The binder covered a patch of strands and flanking loops on a YdhG-like domain-containing protein from Hymenobacteraceae, where aromatic side chains lay among charged and polar ones. All structures and changes in binding described here were computed, not measured.

Target sequence: MRSKTTTNQVDEYVDKLTPEKKLLAQEVRRIISGSVAHLEECVRWDCACYFFYGPVCYFASSRSGIHFGFFRGKELSDPHRRLVSRNGQYPHIKVRTLADIDETYFADLVREAVQLNQN

Starting minibinder, 72 residues: SVLKEIKKLLSKYLSKELYKEAVKQIEEFSEEQKKEFLEFVKKQIAEVENMSEEQQQEDIDMAVKIRLSTYD

Here is the predicted structure of the unmutated complex.
């Protein structure tokens, strides 16, 4: 048996979701990980969080699905205006079904957010 | 009450800067939402119990900011 890495906190977070939310979270997680290499992922603040020279993005369980959000989301272009927020902070996309997932757009947001941390 | 318990925990763990605004928003929650928020706060406090007081406040502040900003 191969030596195991430490238990991945995001694996555990996703594993505890209801089947419907798990499907959504797995898709969003795959998009995030595929858009930028070497993102650090962990669970903090009751969210699955991603870092690259600073905070990048997160996803979290919500009442009707998952939220996919950005720590510096106010600074993102967001040309299709998909990001929303109750108070203008930590804006997010509400993902209730697979139809809410725009893979190219989500990946573009992640890359832009990573770029903010490198400038 | 659930709100009273929330206020008790937040007064101890949340920064003064966030306390008033957080309570203002939470007062508008339904009773079900207040119960969910209380459980969330208890969970976050347990996650930080071995941290310094400064780090506890920073983590609880961030967790509450995100939760209130994304609350439906």
């Amino acid at each position: 048996m191969r030596s195991k890495t430490t238990t991945n906190q995001v694996d555990e977070y996703v594993d505890k979701l209801t089947p419907e939310k798990k499907l959504l979270a797995q898709e969003v997680r795959r998009i995030i990980s595929g858009s930028v290499a070497h993102l650090e992922e962990c669970v903090r603040w009751d969210c699955a969080c991603y870092f690259f020279y600073g905070p990048v993005c997160y996803f979290a369980s919500s009442r009707s699905g998952i939220h996919f959000g950005f720590f510096r989301g106010k600074e993102l272009s967001d040309p299709h205006r998909r990001l929303v927020s109750r108070n203008g902070q930590y804006p997010h996309i509400k993902v209730r079904t697979l139809a809410d997932i725009d893979e190219t757009y989500f990946a573009d947001l992640v890359r832009e957010a990573v770029q903010l941390n490198q400038n | 009450s659930v709100l009273k318990e929330i206020k008790k925990l937040l007064s101890k763990y949340l920064s003064k800067e966030l306390y008033k605004e957080a309570v203002k928003q939470i007062e508008e929650f339904s009773e079900e939402q207040k119960k969910e928020f209380l459980e969330f706060v208890k969970k976050q406090i347990a996650e930080v119990e071995n941290m310094s007081e400064e780090q506890q406040q920073e983590d609880i502040d961030m967790a509450v900011k995100i939760r209130l900003s994304t609350y439906d």

The binder's fourth helix made most of the contacts. Its Met62, Ala63, Lys65 and Ile66 lay against a surface formed by target Trp45, Tyr58 and Tyr90, while its Ser69 hydrogen-bonded to target Arg86 and Asn87. Salt bridges joined binder Glu36 to target Arg63, binder Asp59 to target Arg44, and binder Lys43 and Arg67 to target Asp46. Each mutant was made from, and compared with, the best binder so far, called the parent.

For glutamine 44 to isoleucine with leucine 68 to aspartate, the predicted outcome was a loss of binding. Both positions had only grazed the target. The isoleucine, in helix 3, now rested on target Trp45 and Asp46, and the aspartate paired with target Arg86. However, binder Ser69 and Thr70 lost hydrogen bonds to target Asn87 and His67, which may have outweighed those additions.

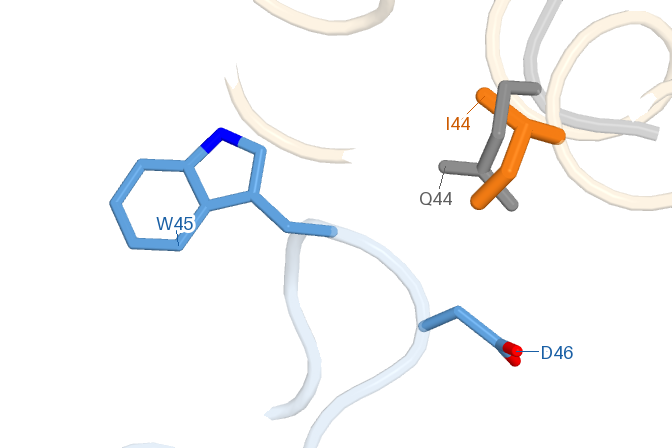
Glutamine 44 to isoleucine beside target Trp45 and Asp46, with the old side chain gray, the new one orange and the target blue. Here and below, any dashes link polar atoms that lie close in one sampled model; the description keeps to bonds found in a majority of the models.

With lysine 65 to glutamate, the modelled complex weakened. Either side chain lay against target Tyr90, but binder Glu36 and Lys43 lost their salt bridges and binder Ile66 left target Trp45. The charge reversal seemed to unsettle the interface well beyond its own site.

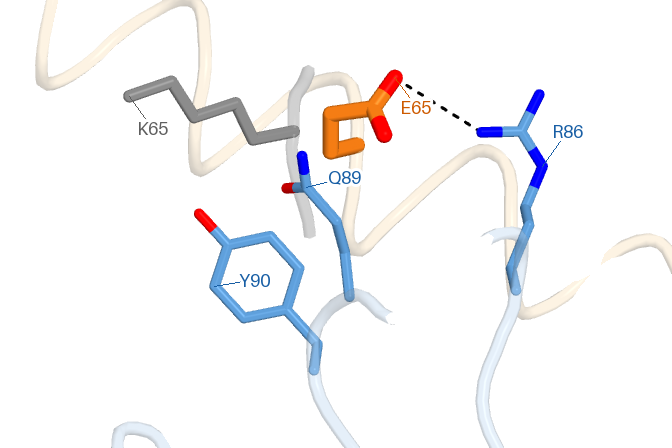
Lysine 65 to glutamate, with target Arg86, Gln89 and Tyr90.

Lysine 65 to histidine made the binder less sticky in the prediction. The ring touched target Gln89 as well as Tyr90, but the binder shifted, the same salt bridges disappeared, and its Ile66 came off target Tyr90. Lysine's flexible, positively charged chain perhaps suited this edge better than either replacement.

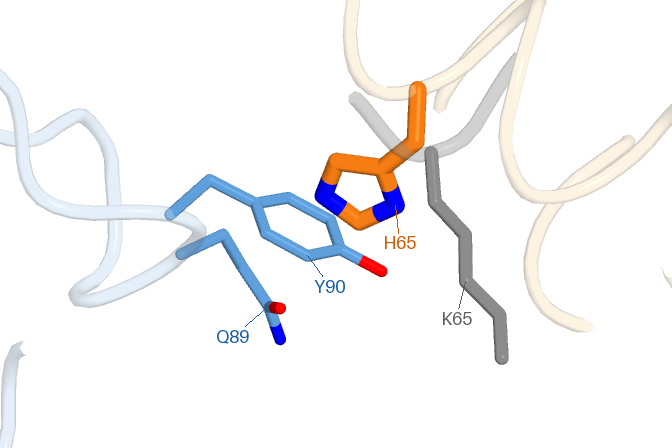
Lysine 65 to histidine, with target Gln89 and Tyr90.

On changing lysine 43 to alanine and leucine 68 to proline, predicted binding went down sharply. The binder could not be placed reliably, so there were no contacts to read. Alanine could not have kept the salt bridge to target Asp46, and proline, lacking an amide hydrogen, may have disrupted helix 4.

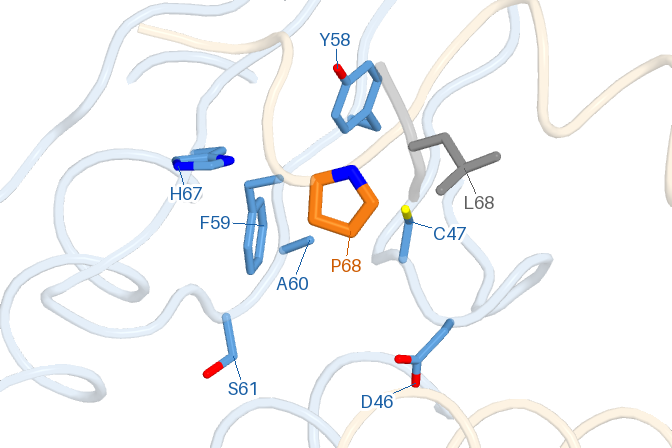
Leucine 68 to proline, laid onto the parent's pose, with target residues including Asp46, Tyr58 and His67.

Aspartate 59 to proline with serine 69 to lysine appeared highly unfavorable to computed binding. Again no trustworthy arrangement emerged. The pair removed the charged partner of target Arg44, put proline into a helix and replaced a small hydrogen-bonding residue with a long one, any of which could have mattered.

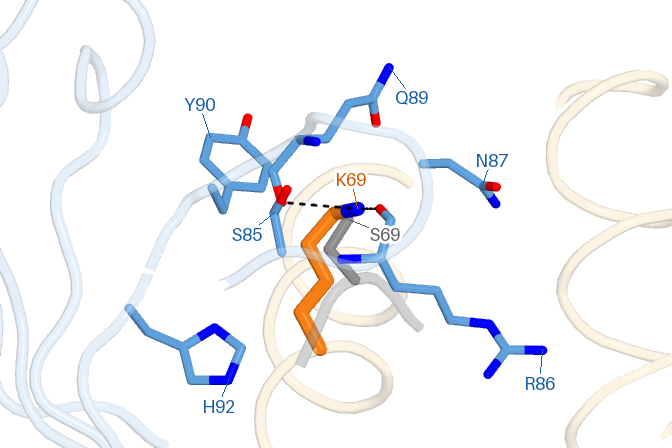
Serine 69 to lysine, with target residues including Arg86, Asn87 and Tyr90.

For serine 69 to lysine alone, the predicted result was a large loss. The lysine gave up serine's bonds to target Arg86 and Asn87 and reached instead to target Tyr58, His67 and Gln89. Neighboring binder Thr70 lost its hold on target His67 and His92, suggesting that the longer chain had displaced it.

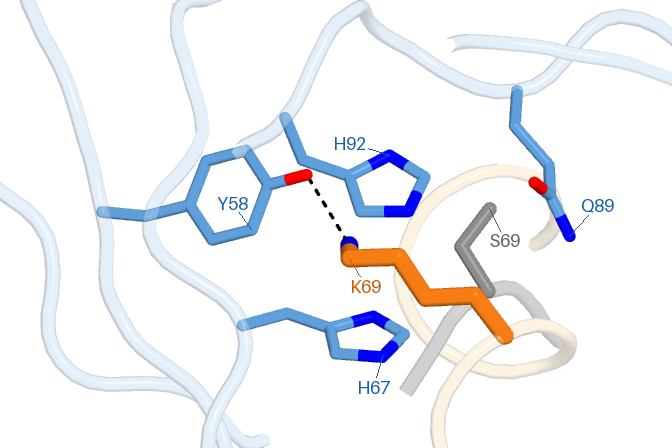
Serine 69 to lysine, with the parent laid onto the new pose, beside target Tyr58, His67, Gln89 and His92.

Owing to glutamine 55 to tyrosine and serine 69 to methionine, the modelled complex weakened greatly. Binder position 55 had no lasting contact before or after. Methionine still touched target Tyr90 but lost serine's hydrogen bonds, and binder Thr70 came away again. Bulk at 69 looked costly even without a charge.

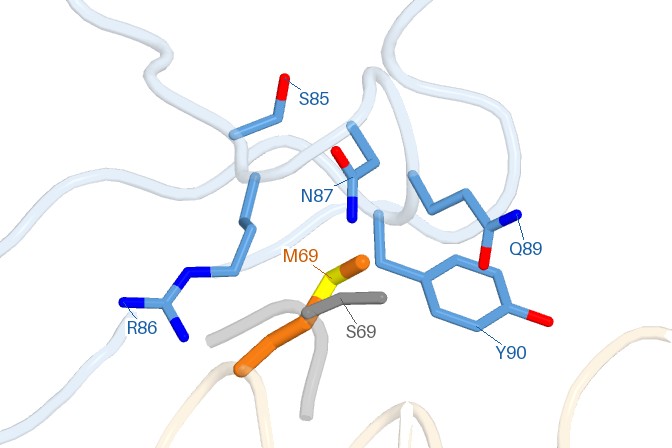
Serine 69 to methionine, with target residues including Arg86, Asn87 and Tyr90.

Glutamine 25 to leucine with isoleucine 66 to leucine rendered the binder stickier in the prediction, and this mutant became the parent. Binder position 25, in helix 2, lost a faint contact with target Asn87. Binder Leu66 kept target Tyr58 and Tyr90 and exchanged Trp45 for Cys47, while binder Tyr71 gained a backbone hydrogen bond to target Arg86. Leucine's preference for helices may have helped at either site.

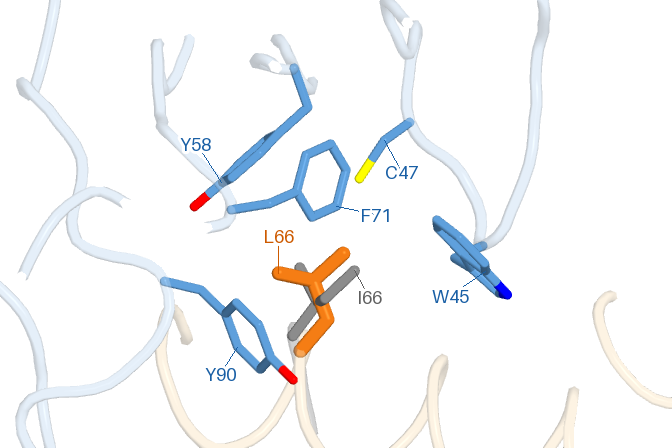
Isoleucine 66 to leucine, with target Trp45, Cys47, Tyr58, Phe71 and Tyr90.

With leucine 66 to isoleucine and tyrosine 71 to isoleucine, computed binding went down. Binder position 66 resumed its earlier packing, while position 71, in the tail, lost its hydrogen bond and nearly all contact with target Arg86. Either change could have been responsible.

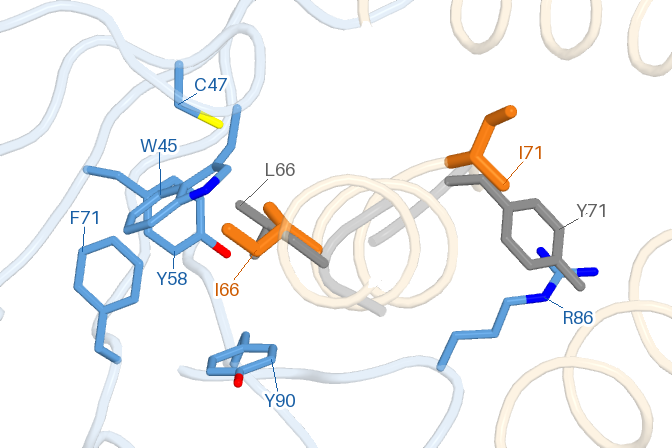
Leucine 66 to isoleucine and tyrosine 71 to isoleucine, with target residues including Trp45, Tyr58, Arg86 and Tyr90.

Leucine 66 to glutamine with serine 69 to leucine seemed strongly unfavorable to predicted binding, and left the binder's placement uncertain. A polar amide was probably a poor match for the target's aromatic patch, though another large residue at 69 might have been enough.

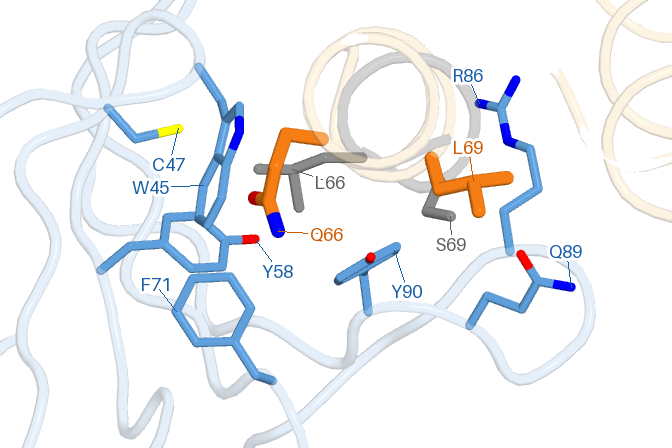
Leucine 66 to glutamine and serine 69 to leucine, with target residues including Tyr58, Arg86 and Tyr90.

The predicted outcome for phenylalanine 40 to tyrosine with glutamate 53 to proline was a gain, and both were carried forward. The ring stayed against target Asp46, and binder position 53 remained out of steady contact. Binder Asp59 gained packing and a backbone hydrogen bond with target Trp45, and binder Lys65 a backbone bond to target Asn87, although binder Arg67 lost its salt bridge. Proline may have steadied the start of helix 4, but its share could not be separated from tyrosine's.

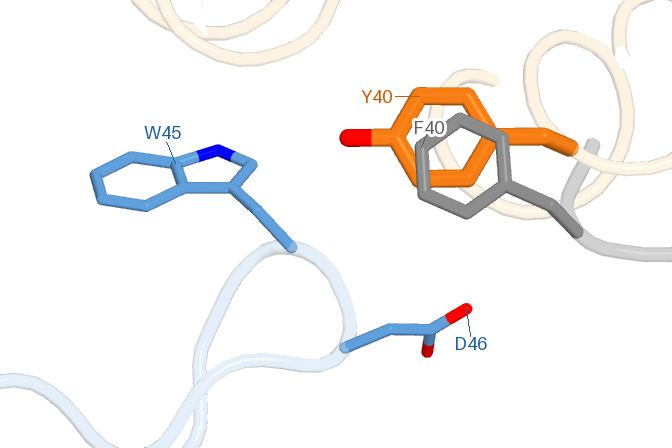
Phenylalanine 40 to tyrosine, with target Trp45 and Asp46.

Owing to leucine 68 to arginine, the computed complex became much weaker. Leucine had leaned on target Asn87, whereas arginine engaged that loop from Asn87 to Gln89. Meanwhile binder Met62 left target Tyr90, and binder Lys65 lost target Asn87 and Gln89. The new bonds apparently came at the expense of the helix's existing fit.

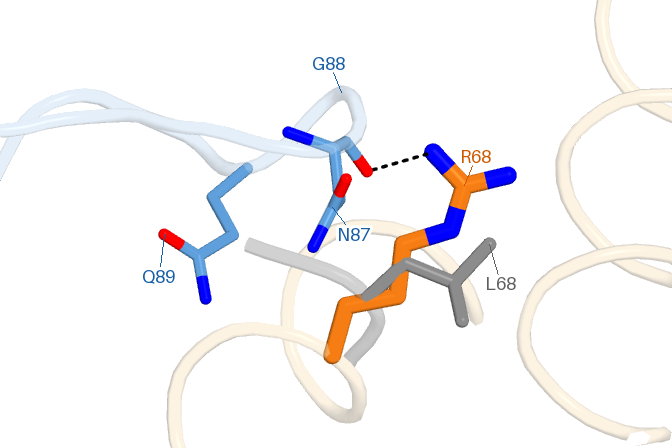
Leucine 68 to arginine, with target Asn87, Gly88 and Gln89.

Leucine 68 to glutamine with serine 69 to threonine left the modelled binder less sticky. Glutamine only brushed the target loop. Threonine kept a hydrogen bond to the backbone of target Tyr90 but lacked those that serine made in this parent to target Ser85, Arg86 and Gln89. Even an added methyl group may have been awkward, though it was not tested alone.

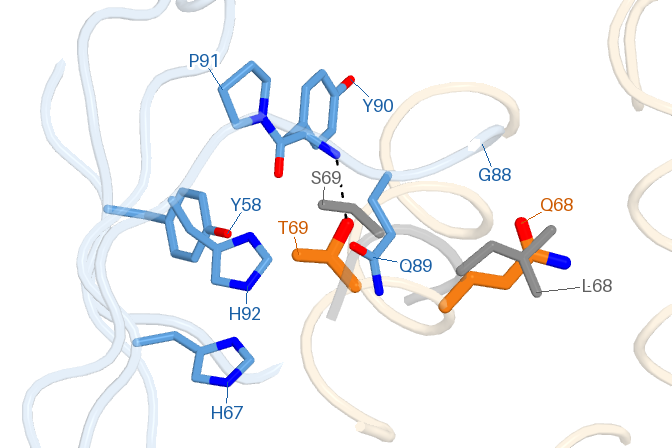
Leucine 68 to glutamine and serine 69 to threonine, with target residues including Gly88, Gln89, Tyr90 and His92.

On changing tyrosine 40 to tryptophan and glutamine 44 to tyrosine, predicted binding fell. The tryptophan hydrogen-bonded to target Asp46, and the new tyrosine lay over target Trp45 and Asp46. Binder Lys43 lost its salt bridge, however, and binder Asp59 its hydrogen bonds to target Trp45, as though the larger rings had crowded them out.

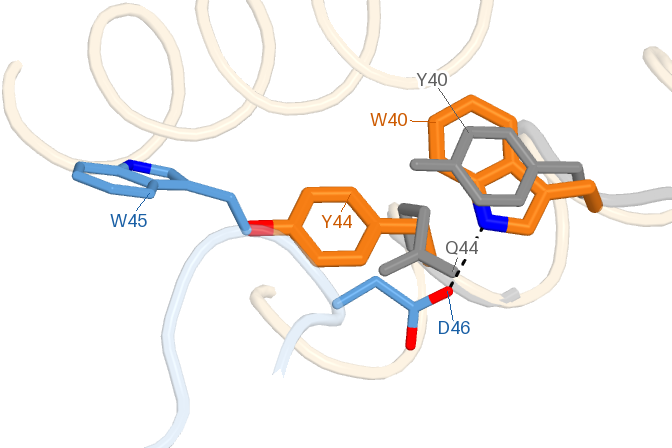
Tyrosine 40 to tryptophan and glutamine 44 to tyrosine, with the parent laid onto the new pose, beside target Trp45 and Asp46.

Leucine 66 to valine appeared to matter little for predicted binding, and the parent was retained. Leucine had by now been touching target Trp45, Cys47, Tyr58 and Tyr90, while valine reached only Tyr90. The contacts did not explain this tolerance.

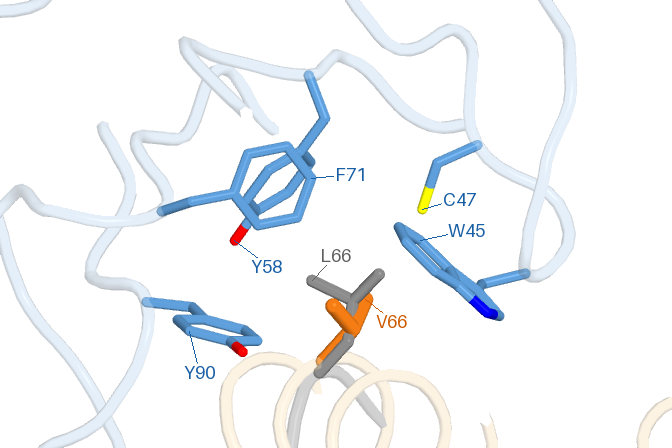
Leucine 66 to valine, with target Trp45, Cys47, Tyr58, Phe71 and Tyr90.

For aspartate 59 to glutamate with lysine 65 to phenylalanine, the computed result was a large loss. Glutamate kept the salt bridge to target Arg44 and a hydrogen bond to target Trp45, but lost the packing and backbone bond there. Phenylalanine held target Tyr90 while releasing Asn87 and Gln89. Both the longer acid and the rigid ring may have fitted poorly.

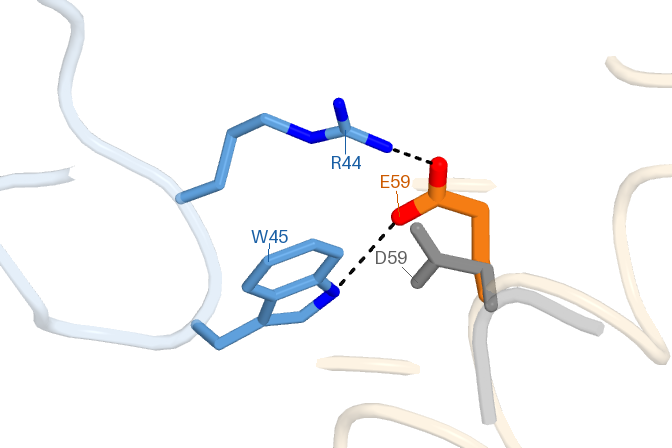
Aspartate 59 to glutamate, with target Arg44 and Trp45.

With methionine 62 to isoleucine, the modelled complex strengthened, and the change was kept. Methionine had spanned target Trp45, Phe71 and Tyr90, whereas isoleucine touched only Trp45. Helix 4 gave up some other contacts, but helix 2 moved into play, with binder Glu21 against target Asn87 and binder Leu25 and Glu28 against target Arg86, the latter in a salt bridge. The shorter side chain perhaps let the binder settle across a broader surface.

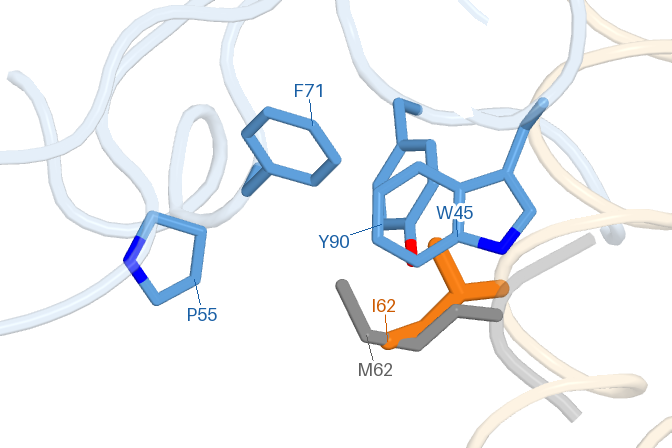
Methionine 62 to isoleucine, with target Trp45, Pro55, Phe71 and Tyr90.

That mutant was the best design overall, carrying Leu25, Tyr40, Pro53, Ile62 and Leu66. It was predicted to bind far better than the start, with a confidently modelled interface.

Final sequence: SVLKEIKKLLSKYLSKELYKEAVKLIEEFSEEQKKEFLEYVKKQIAEVENMSPEQQQEDIDIAVKLRLSTYD

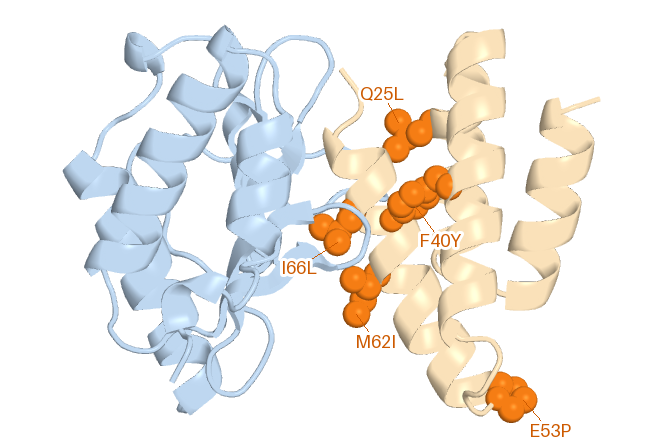
The whole final complex, with the target pale blue, the binder pale orange and the side chains that differ from the start as orange spheres.

The predictions favored a binder that laid aliphatic side chains on the target's aromatic patch: isoleucine at 62 and alanine at 63 against target Trp45, and leucine at 66, where valine also served, against target Tyr90. Around this core, the best design paired its Asp59, Lys43 and Glu28 with target Arg44, Asp46 and Arg86, respectively. Its Tyr40 rested on target Asp46, and its Asp72 hydrogen-bonded to the target loop from Ser62 to Ser64.

Along the target loop from Arg86 to Tyr90, the predictions favored keeping the binder's lysine at 65, its leucine at 68 and especially its small serine at 69. They argued against bulk at 69 and arginine at 68 and, less directly because the changes came in pairs, against proline late in helix 4, a polar residue at 66 and larger rings at 40 and 44. Extra contacts at a changed residue often accompanied weaker predicted binding when its neighbors lost theirs.